# Editing a minibinder against a DUF1540 domain

The surface this binder covers on its target, a DUF1540 domain-containing protein, is made of loops. It presents methionines near the N-terminus, aromatic rings, a few charges, and alanines and glycines that leave the backbone accessible. The 89-residue minibinder meets it mainly with its fourth helix.

Target sequence: MAMKMPTVQKCSVSDCAYNTEQACHALAITIGEKPSDPLCDTFFSSSKHGGVKEATAGVGACKSFDCSFNQNYECTASSIQVGMKQSQPDCLTFQRR

Starting binder: MELEEIKEKVREELKEKYGVSEKEIEKAEKIVEKVDSPKDIFEVVSENRDFLFEGEDEEDDEELRKQEILNRYSFIAATLIQLYKKLQQ

Folding the sequences together gives this model.
């Protein structure tokens, strides 16, 4: 029985501690500051790298309820991408419903 | 019944596939007892950080290590919420 979190396919936020070679090595991320603000909550600025080398992060929750992929604070996309938008690390997969 | 069997299978998967200890599972279960949906995961983990840090290697005072511990518990909590709560509905 596998867990059904969408994966972070790519993250271009290179100053995040969990980012190595455009992959997110957190175990899970949380998206959303506001209903239409898909900020990556898990972002942590550090020159040191952390996380689990063989992990690919899943989306554990999403508070961006205005996203068409959001159902009951879970993401229904098959995967997401994270990158800098308007000077913050955002889910780039966000689509306003 | 099958609810207890399902809980045991989830615990086994966390342990075998993800290296999660039984103690970590027990701590995560306690903090998600009151949680109805995944939207509260970040708050619940953050509000319970002192409890989650009990028995961890707390003498690593680096903030990154603390964030990694909290991230690990966010993963475990999300897993429990998605599996246990959905199966009870």
């Amino acid at each position: 029985m596998a867990m059904k979190m969408p994966t972070v396919q790519k993250c271009s936020v290179s100053d995040c501690a969990y980012n190595t070679e455009q992959a997110c090595h957190a175990l899970a991320i949380t998206i959303g500051e506001k209903p239409s603000d898909p900020l990556c909550d898990t972002f942590f600025s550090s020159s040191k790298h952390g996380g689990v080398k063989e992990a690919t992060a899943g989306v554990g929750a999403c508070k961006s309820f205005d996203c068409s992929f959001n159902q009951n604070y879970e993401c229904t996309a098959s995967s997401i991408q994270v990158g800098m938008k308007q000077s913050q690390p955002d889910c780039l997969t966000f689509q306003r419903r | 019944m099958e609810l207890e069997e399902i809980k045991e299978k989830v615990r086994e998967e966390l342990k075998e596939k993800y290296g999660v200890s039984e103690k970590e599972i027990e701590k995560a279960e306690k903090i998600v007892e009151k949680v109805d949906s995944p939207k509260d995961i970040f708050e619940v983990v953050s509000e319970n950080r002192d409890f989650l840090f009990e028995g961890e290697d707390e003498e690593d005072d680096e903030e990154l290590r603390k964030q990694e511990i909290l991230n690990r518990y966010s993963f475990i909590a999300a897993t429990l919420i998605q599996l246990y709560k959905k199966l009870q509905q």

Every structure and every effect on binding described here is computed, not measured. Each mutant is made from the current lead, initially the starting binder, and compared with it. All edits are in the binder.

## Glu13Ala/Leu64Ile

Glu13, in helix 1, grazes the target's first three residues, while Leu64, in helix 4, rests against target Ala17, Phe44 and Lys48. Predicted affinity is far lower, and the mutant cannot be placed reliably. Isoleucine branches closer to the backbone and may fit poorly, though either edit could be responsible.

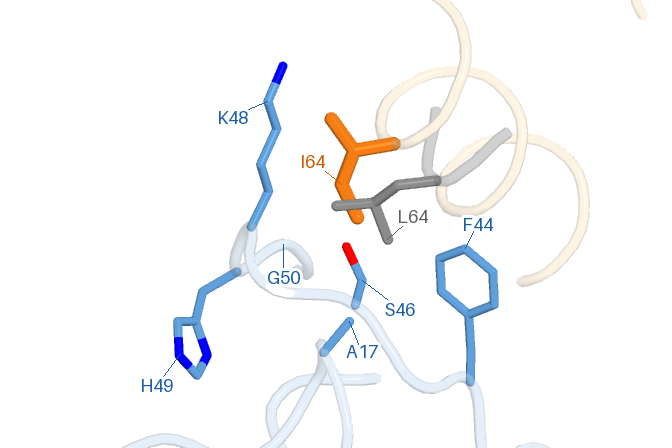
Leu64Ile near target Ala17, Phe44 and Lys48, with the old side chain gray, the new one orange and target residues blue. The close-ups each come from a single predicted structure, whose polar contacts are dashed; the text counts only contacts that most of the models share.

## Glu13Pro

Proline replaces the glutamate that brushes the target's N-terminus. Predicted affinity is essentially unchanged, so the lead stays. Pro13 only skims target Met1, while binder Leu83 and Leu87 pick up target Met3 and Met1, respectively. The glutamate seems dispensable.

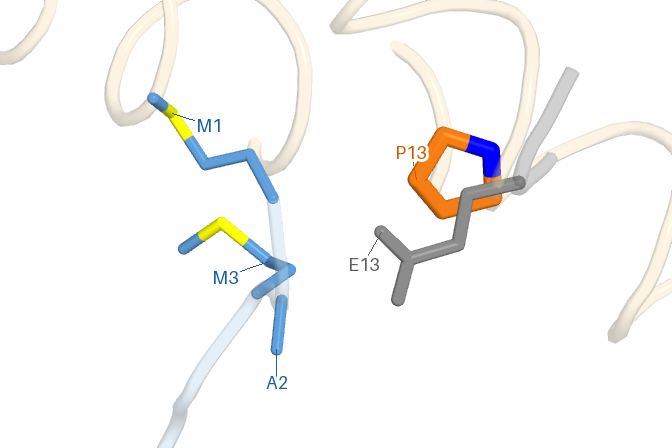
Glu13Pro beside target Met1, Ala2 and Met3.

## Glu13Asp/Glu68Ala

Peripheral Glu13 changes along with Glu68, which lies against target Tyr18 and Gly50 and hydrogen bonds to the backbone of target Gly51. The pair gives much lower predicted affinity and no dependable binding mode. Since position 13 tolerates even proline, the likelier cause is alanine's inability to make that hydrogen bond.

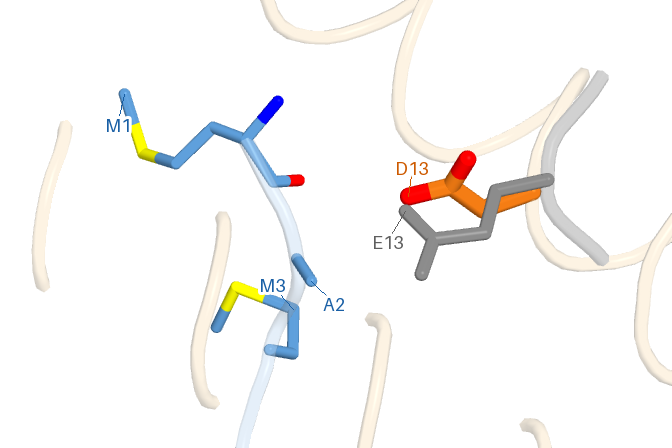
Glu13Asp beside target Met1, Ala2 and Met3.

## Glu62Pro/Asn71Asp

Glu62 forms a salt bridge with target Lys48, and Asn71 hydrogen bonds to the backbone of target Leu27 and Ala28. Predicted affinity is far lower, with the docking left uncertain. Aspartate lacks asparagine's hydrogen bond donor and brings a charge, but the proline may also contribute.

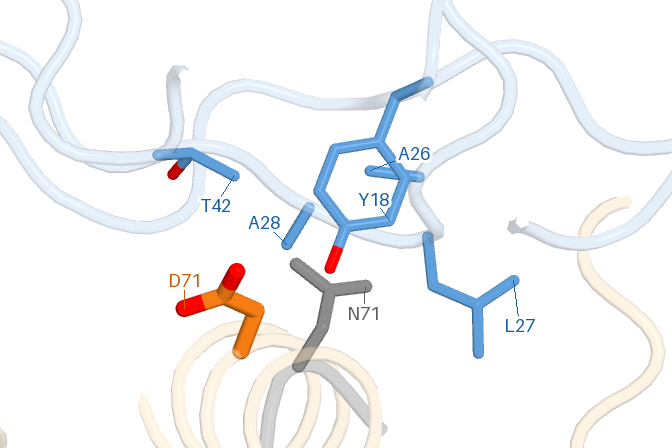
Asn71Asp near target Ala26, Leu27 and Ala28.

## Glu62Asp

This edit shortens the acid that leans on target Lys48 and pairs with its charge. Predicted affinity holds level, and the lead is retained. Asp62 gives up the packing but keeps the salt bridge, suggesting that charge matters more than length here.

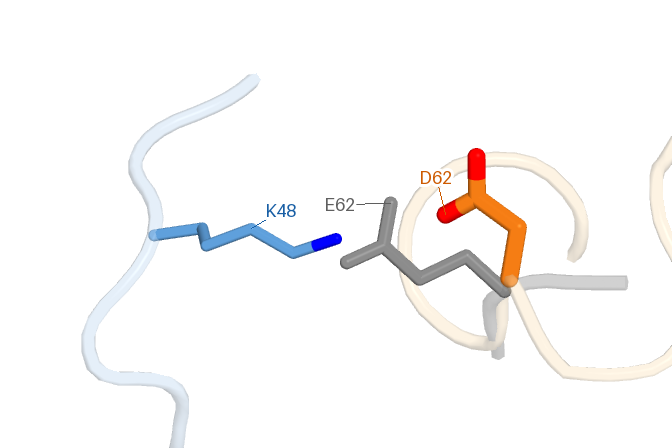
Glu62Asp with target Lys48.

## Pro38Leu/Phe75Met

Pro38, in helix 3, sits against target Tyr73 and Glu74, and Phe75 covers target Met3, Leu27 and Ala28. The mutant has much lower predicted affinity and no trustworthy placement. Both edits trade a rigid ring for a flexible chain, which could loosen either patch.

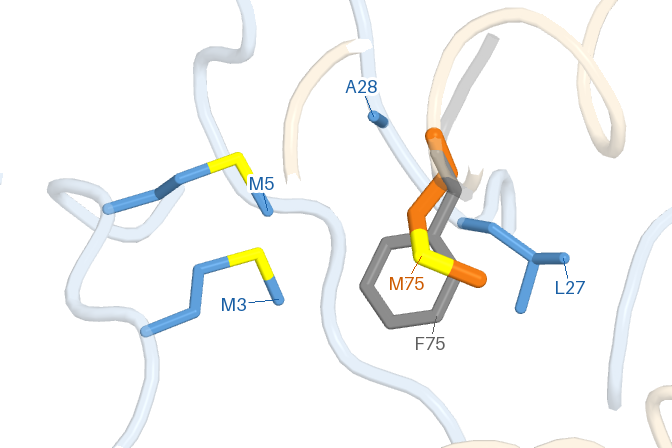
Phe75Met near target Met3, Met5, Leu27 and Ala28.

## Leu64His/Leu83Val

Leu64 contacts target Ala17, Phe44 and Lys48, whereas Leu83 just reaches target Met1. Predicted affinity is far lower, and the complex is unresolved. A polar histidine in a largely nonpolar site is the more plausible cause, although it is not tested alone.

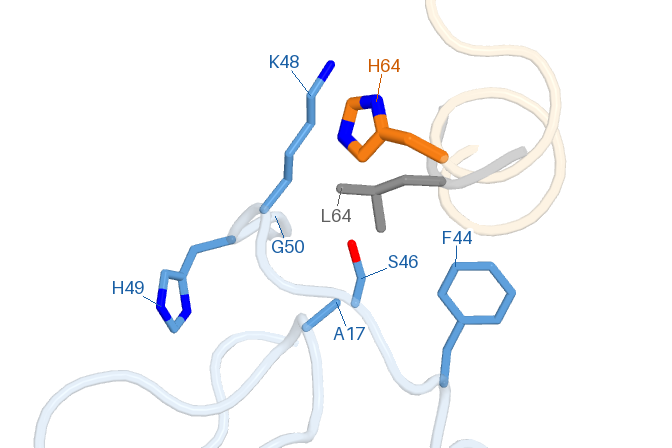
Leu64His overlaid on the lead's pose, near target Ala17, Phe44 and Lys48.

## Asn71Ile/Gln82Asp

Asn71 bonds to the backbone of target Leu27 and Ala28, and Gln82 rests on target Met5. Together the edits leave predicted affinity much lower and the binder's position in doubt. Isoleucine has no side-chain hydrogen bonds to offer, and Asp82 may be repelled by nearby target Glu74.

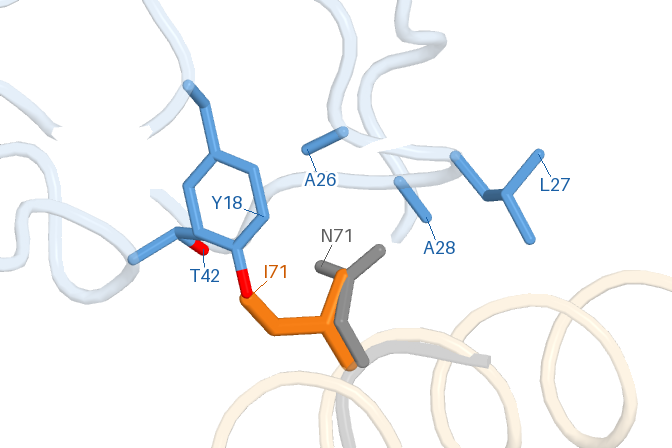
Asn71Ile overlaid on the lead's pose, near target Leu27 and Ala28.

## Glu62Pro

Here proline alone replaces the partner of target Lys48. Predicted affinity is lower. Pro62 makes no lasting contact, and although binder Asp61 now touches that lysine, binder Glu63 leaves target Phe44 and binder Arg72 leaves target Leu27. The missing charge probably matters. The loss is smaller than with Glu62Pro/Asn71Asp, which implicates Asn71Asp in that result.

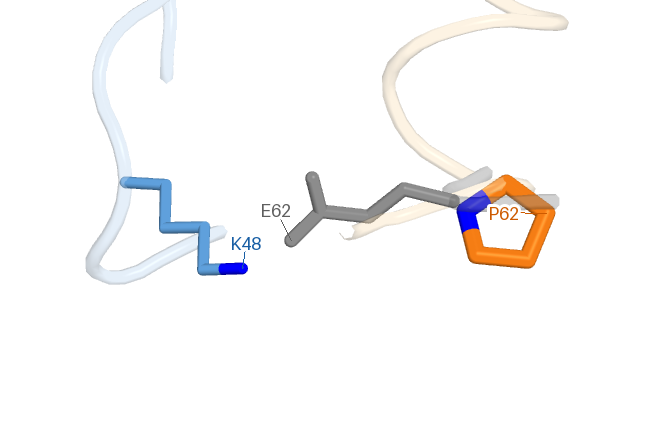
Glu62Pro with target Lys48.

## Tyr18Ser/Lys86Arg

The binder's Tyr18 lies on target Met3, while Lys86 has no regular partner. Predicted affinity is about the same, and neither edit is kept. Ser18 and binder Phe75 lose target Met3, and Arg86 grazes target Ala2. New contacts, from binder Glu13 to target Met1 and binder Gln82 to target Glu74, may compensate.

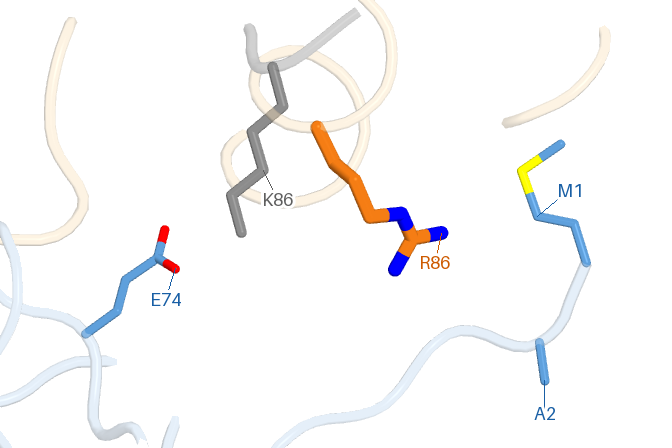
Lys86Arg near target Met1, Ala2 and Glu74.

## Asn71Pro

This single edit removes the amide that bonds to the backbone of target Leu27 and Ala28. The result is far lower predicted affinity, without a credible docked structure. Proline may bend helix 4, but like aspartate and isoleucine it also lacks the side-chain donor, a likely common cause.

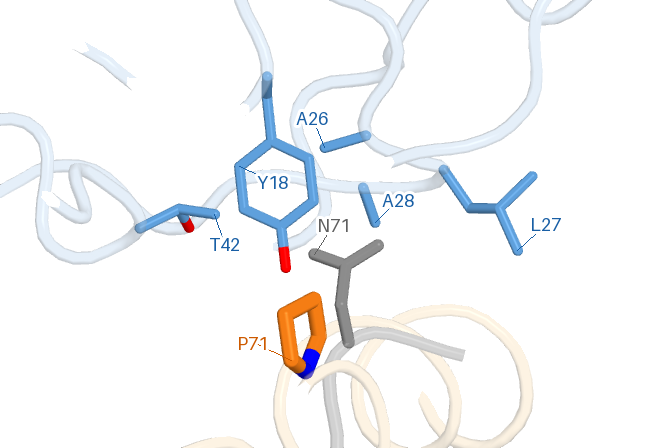
Asn71Pro overlaid on the lead's pose, near target Leu27 and Ala28.

## Glu13Arg/Glu68Thr

Glu13 brushes the target's N-terminus, and Glu68 reaches past target Tyr18 and Gly50 to the backbone of target Gly51. Predicted affinity comes out lower. Arg13 settles on target Met1, and binder Phe75 loses target Met3. Thr68 bonds to target Tyr18 through its main chain but merely touches target Gly51. Like alanine, it may be too short for the original hydrogen bond.

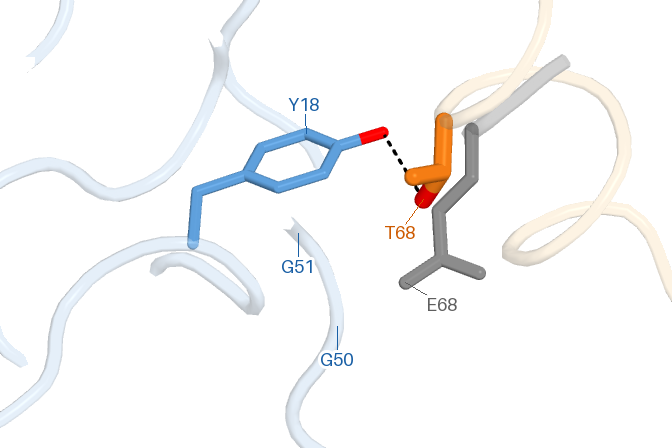
Glu68Thr near target Tyr18, Gly50 and Gly51.

## Ile81Leu/Gln82Arg

Ile81 makes no persistent target contact, and its neighbor Gln82 rests on target Met5. Predicted affinity is higher, and this mutant becomes the current lead. Arg82 keeps that contact, forms a salt bridge with target Glu74 and hydrogen bonds to the backbone of target Val59. Binder Val10 gains target Met3 as binder Phe75 loses it.

Arginine's reach and positive charge probably explain the gain, consistent with the poor result for the mutant carrying Asp82. Leu81 stays off the target, but an indirect contribution remains possible.

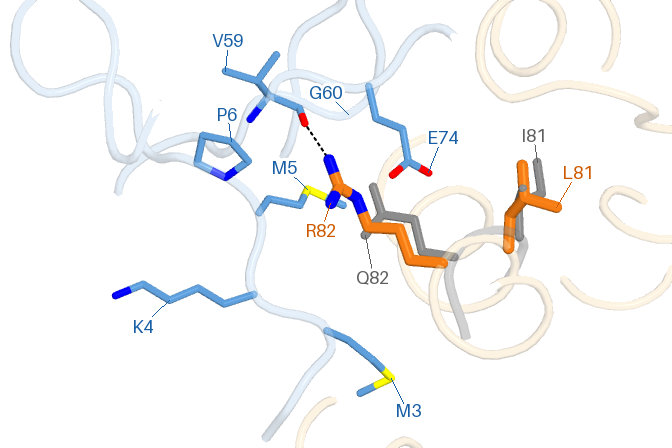
Gln82Arg and Ile81Leu with target Met5, Val59 and Glu74.

## Leu3Lys/Leu64Met

Leu3 has no steady hold on the target, and Leu64 in this lead touches target Phe44 and Lys48. The pair has higher predicted affinity and is carried forward. Lys3 remains out of contact, while Met64 spreads across target Ala17, Tyr18, Phe44 and Gly50. Binder Arg82 adds a bond to the backbone of target Gly60, and both it and binder Lys86 reach target Met3.

Unbranched, nonpolar methionine may follow this surface better than leucine, isoleucine or histidine, though its effect is not separated from that of Lys3.

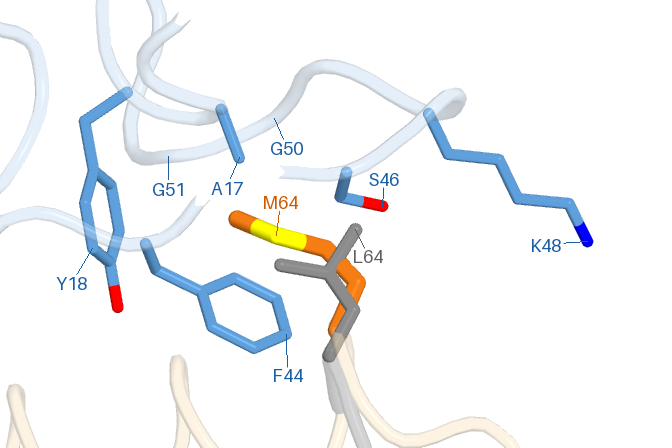
Leu64Met among target Ala17, Tyr18, Phe44 and Gly50.

## Met64His/Phe75Met

Met64 covers the patch around target Tyr18 and Phe44, and Phe75 now lies on target Met5, Leu27 and Ala28. Predicted affinity is far lower, and no convincing complex emerges. Each substitution has appeared in another damaging pair, so either or both may spoil the nonpolar packing.

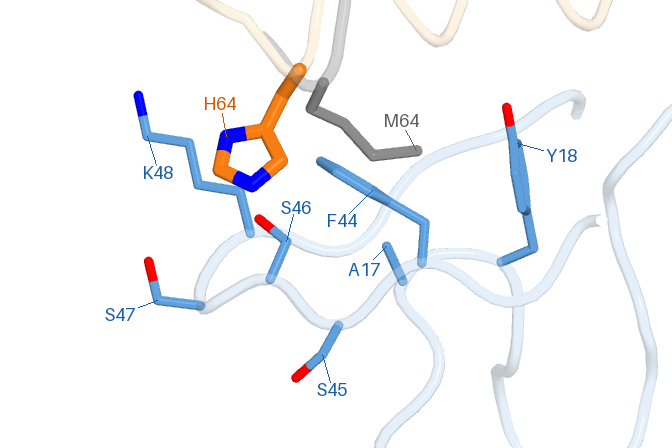
Met64His overlaid on the lead's pose, near target Ala17, Tyr18 and Phe44.

## Ala77Thr

Ala77 sits in helix 4 without a consistent target contact. With threonine, predicted affinity is higher, making this the current lead. Thr77 does not engage the target either, so the contacts leave the gain unexplained.

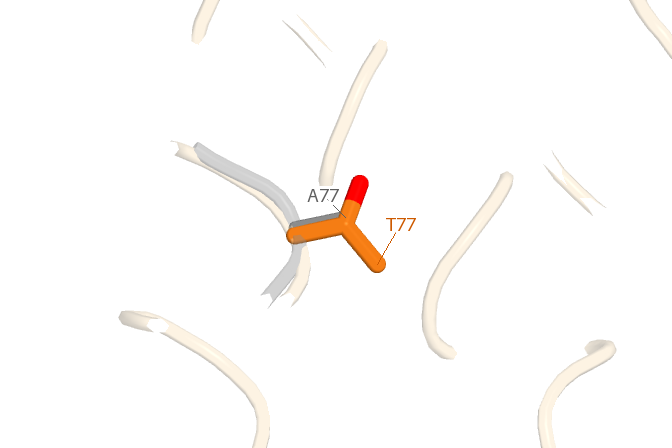
Ala77Thr, with no target residue close enough to be drawn.

## Met1Gln/Gln67Ile

The binder's Met1 has no stable target partner. Gln67 lies against target Phe44, and its main chain hydrogen bonds to target Tyr18. Predicted affinity is much lower. Gln1 stays out of contact, while Ile67 keeps the bond and touches target Ala17, Tyr18, Phe44 and Gly50.

The binder shifts, however: its Met64 trades target Ala17 for target Lys48, its Pro38 loses target Glu74, and its Val10 loses target Met3. Isoleucine may be crowding the patch that Met64 occupies.

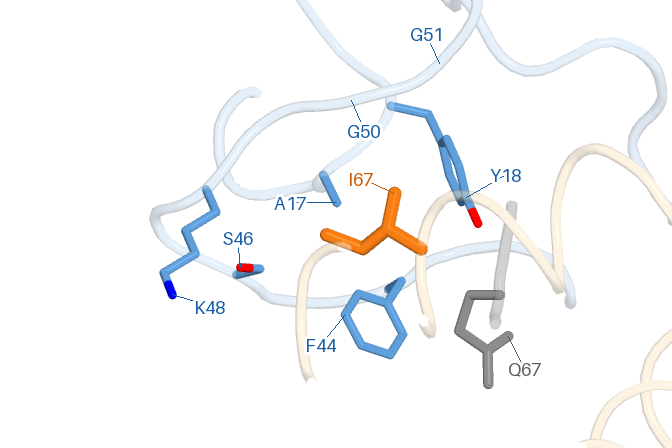
Gln67Ile near target Ala17, Tyr18, Phe44 and Gly50.

## Gln67Ile/Leu70Lys

Gln67, the neighbor of target Tyr18 and Phe44, changes together with Leu70, which has no regular target contact. Again predicted affinity is far lower. Ile67 keeps its main-chain bond, and Lys70 bonds to the backbone of target Asp41 and Phe43. Yet the binder moves, and its Met64 loses target Ala17 and Tyr18. The shared Ile67 is the likely cause, and new contacts evidently need not offset displaced ones.

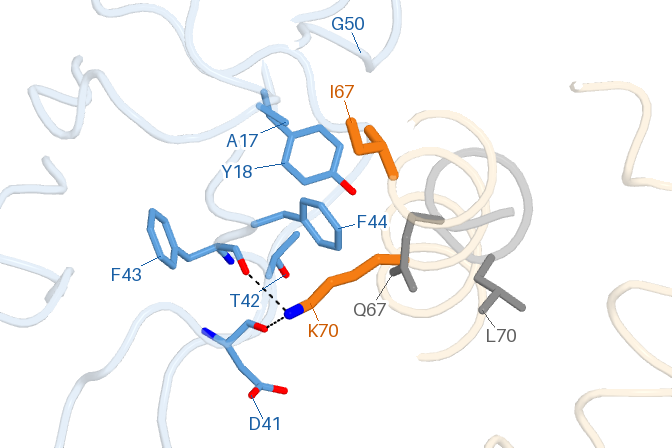
Gln67Ile and Leu70Lys near target Tyr18, Asp41, Phe43 and Phe44.

## The resulting design

The best design carries Leu3Lys/Leu64Met/Ala77Thr/Ile81Leu/Gln82Arg. Its predicted affinity is far higher than the starting binder's, and its interface is modelled with confidence.

Final binder: MEKEEIKEKVREELKEKYGVSEKEIEKAEKIVEKVDSPKDIFEVVSENRDFLFEGEDEEDDEEMRKQEILNRYSFITATLLRLYKKLQQ

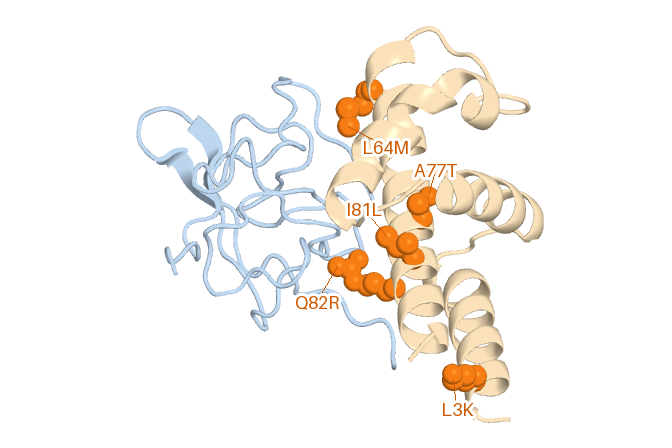
The final complex, with the target pale blue, the binder pale orange and side chains that differ from the start as orange spheres.

## What this target wants

The predictions favor a fourth helix that combines nonpolar packing with hydrogen bonds to the target's loop backbone. Binder position 64 suits a flexible nonpolar chain such as methionine over target Ala17, Tyr18 and Phe44, and position 75 suits phenylalanine over target Met5, Leu27 and Ala28. Binder Asn71 supplies an amide for the backbone of target Leu27 and Ala28, and binder Glu68 has the length to reach target Gly51.

At binder position 82, the predictions favor arginine, close to target Glu74, Val59 and Gly60. They also favor an acid near target Lys48, with binder Asp61 making that salt bridge in the final model. Threonine is preferred at binder position 77 for unclear reasons, while position 13 appears permissive.

In the binder, the results argue against proline at 62 or 71. With less certainty, because the edits come in pairs, they also argue against other replacements of Asn71, isoleucine at 64 or 67, histidine at 64, short side chains at 68, methionine at 75 and aspartate at 82.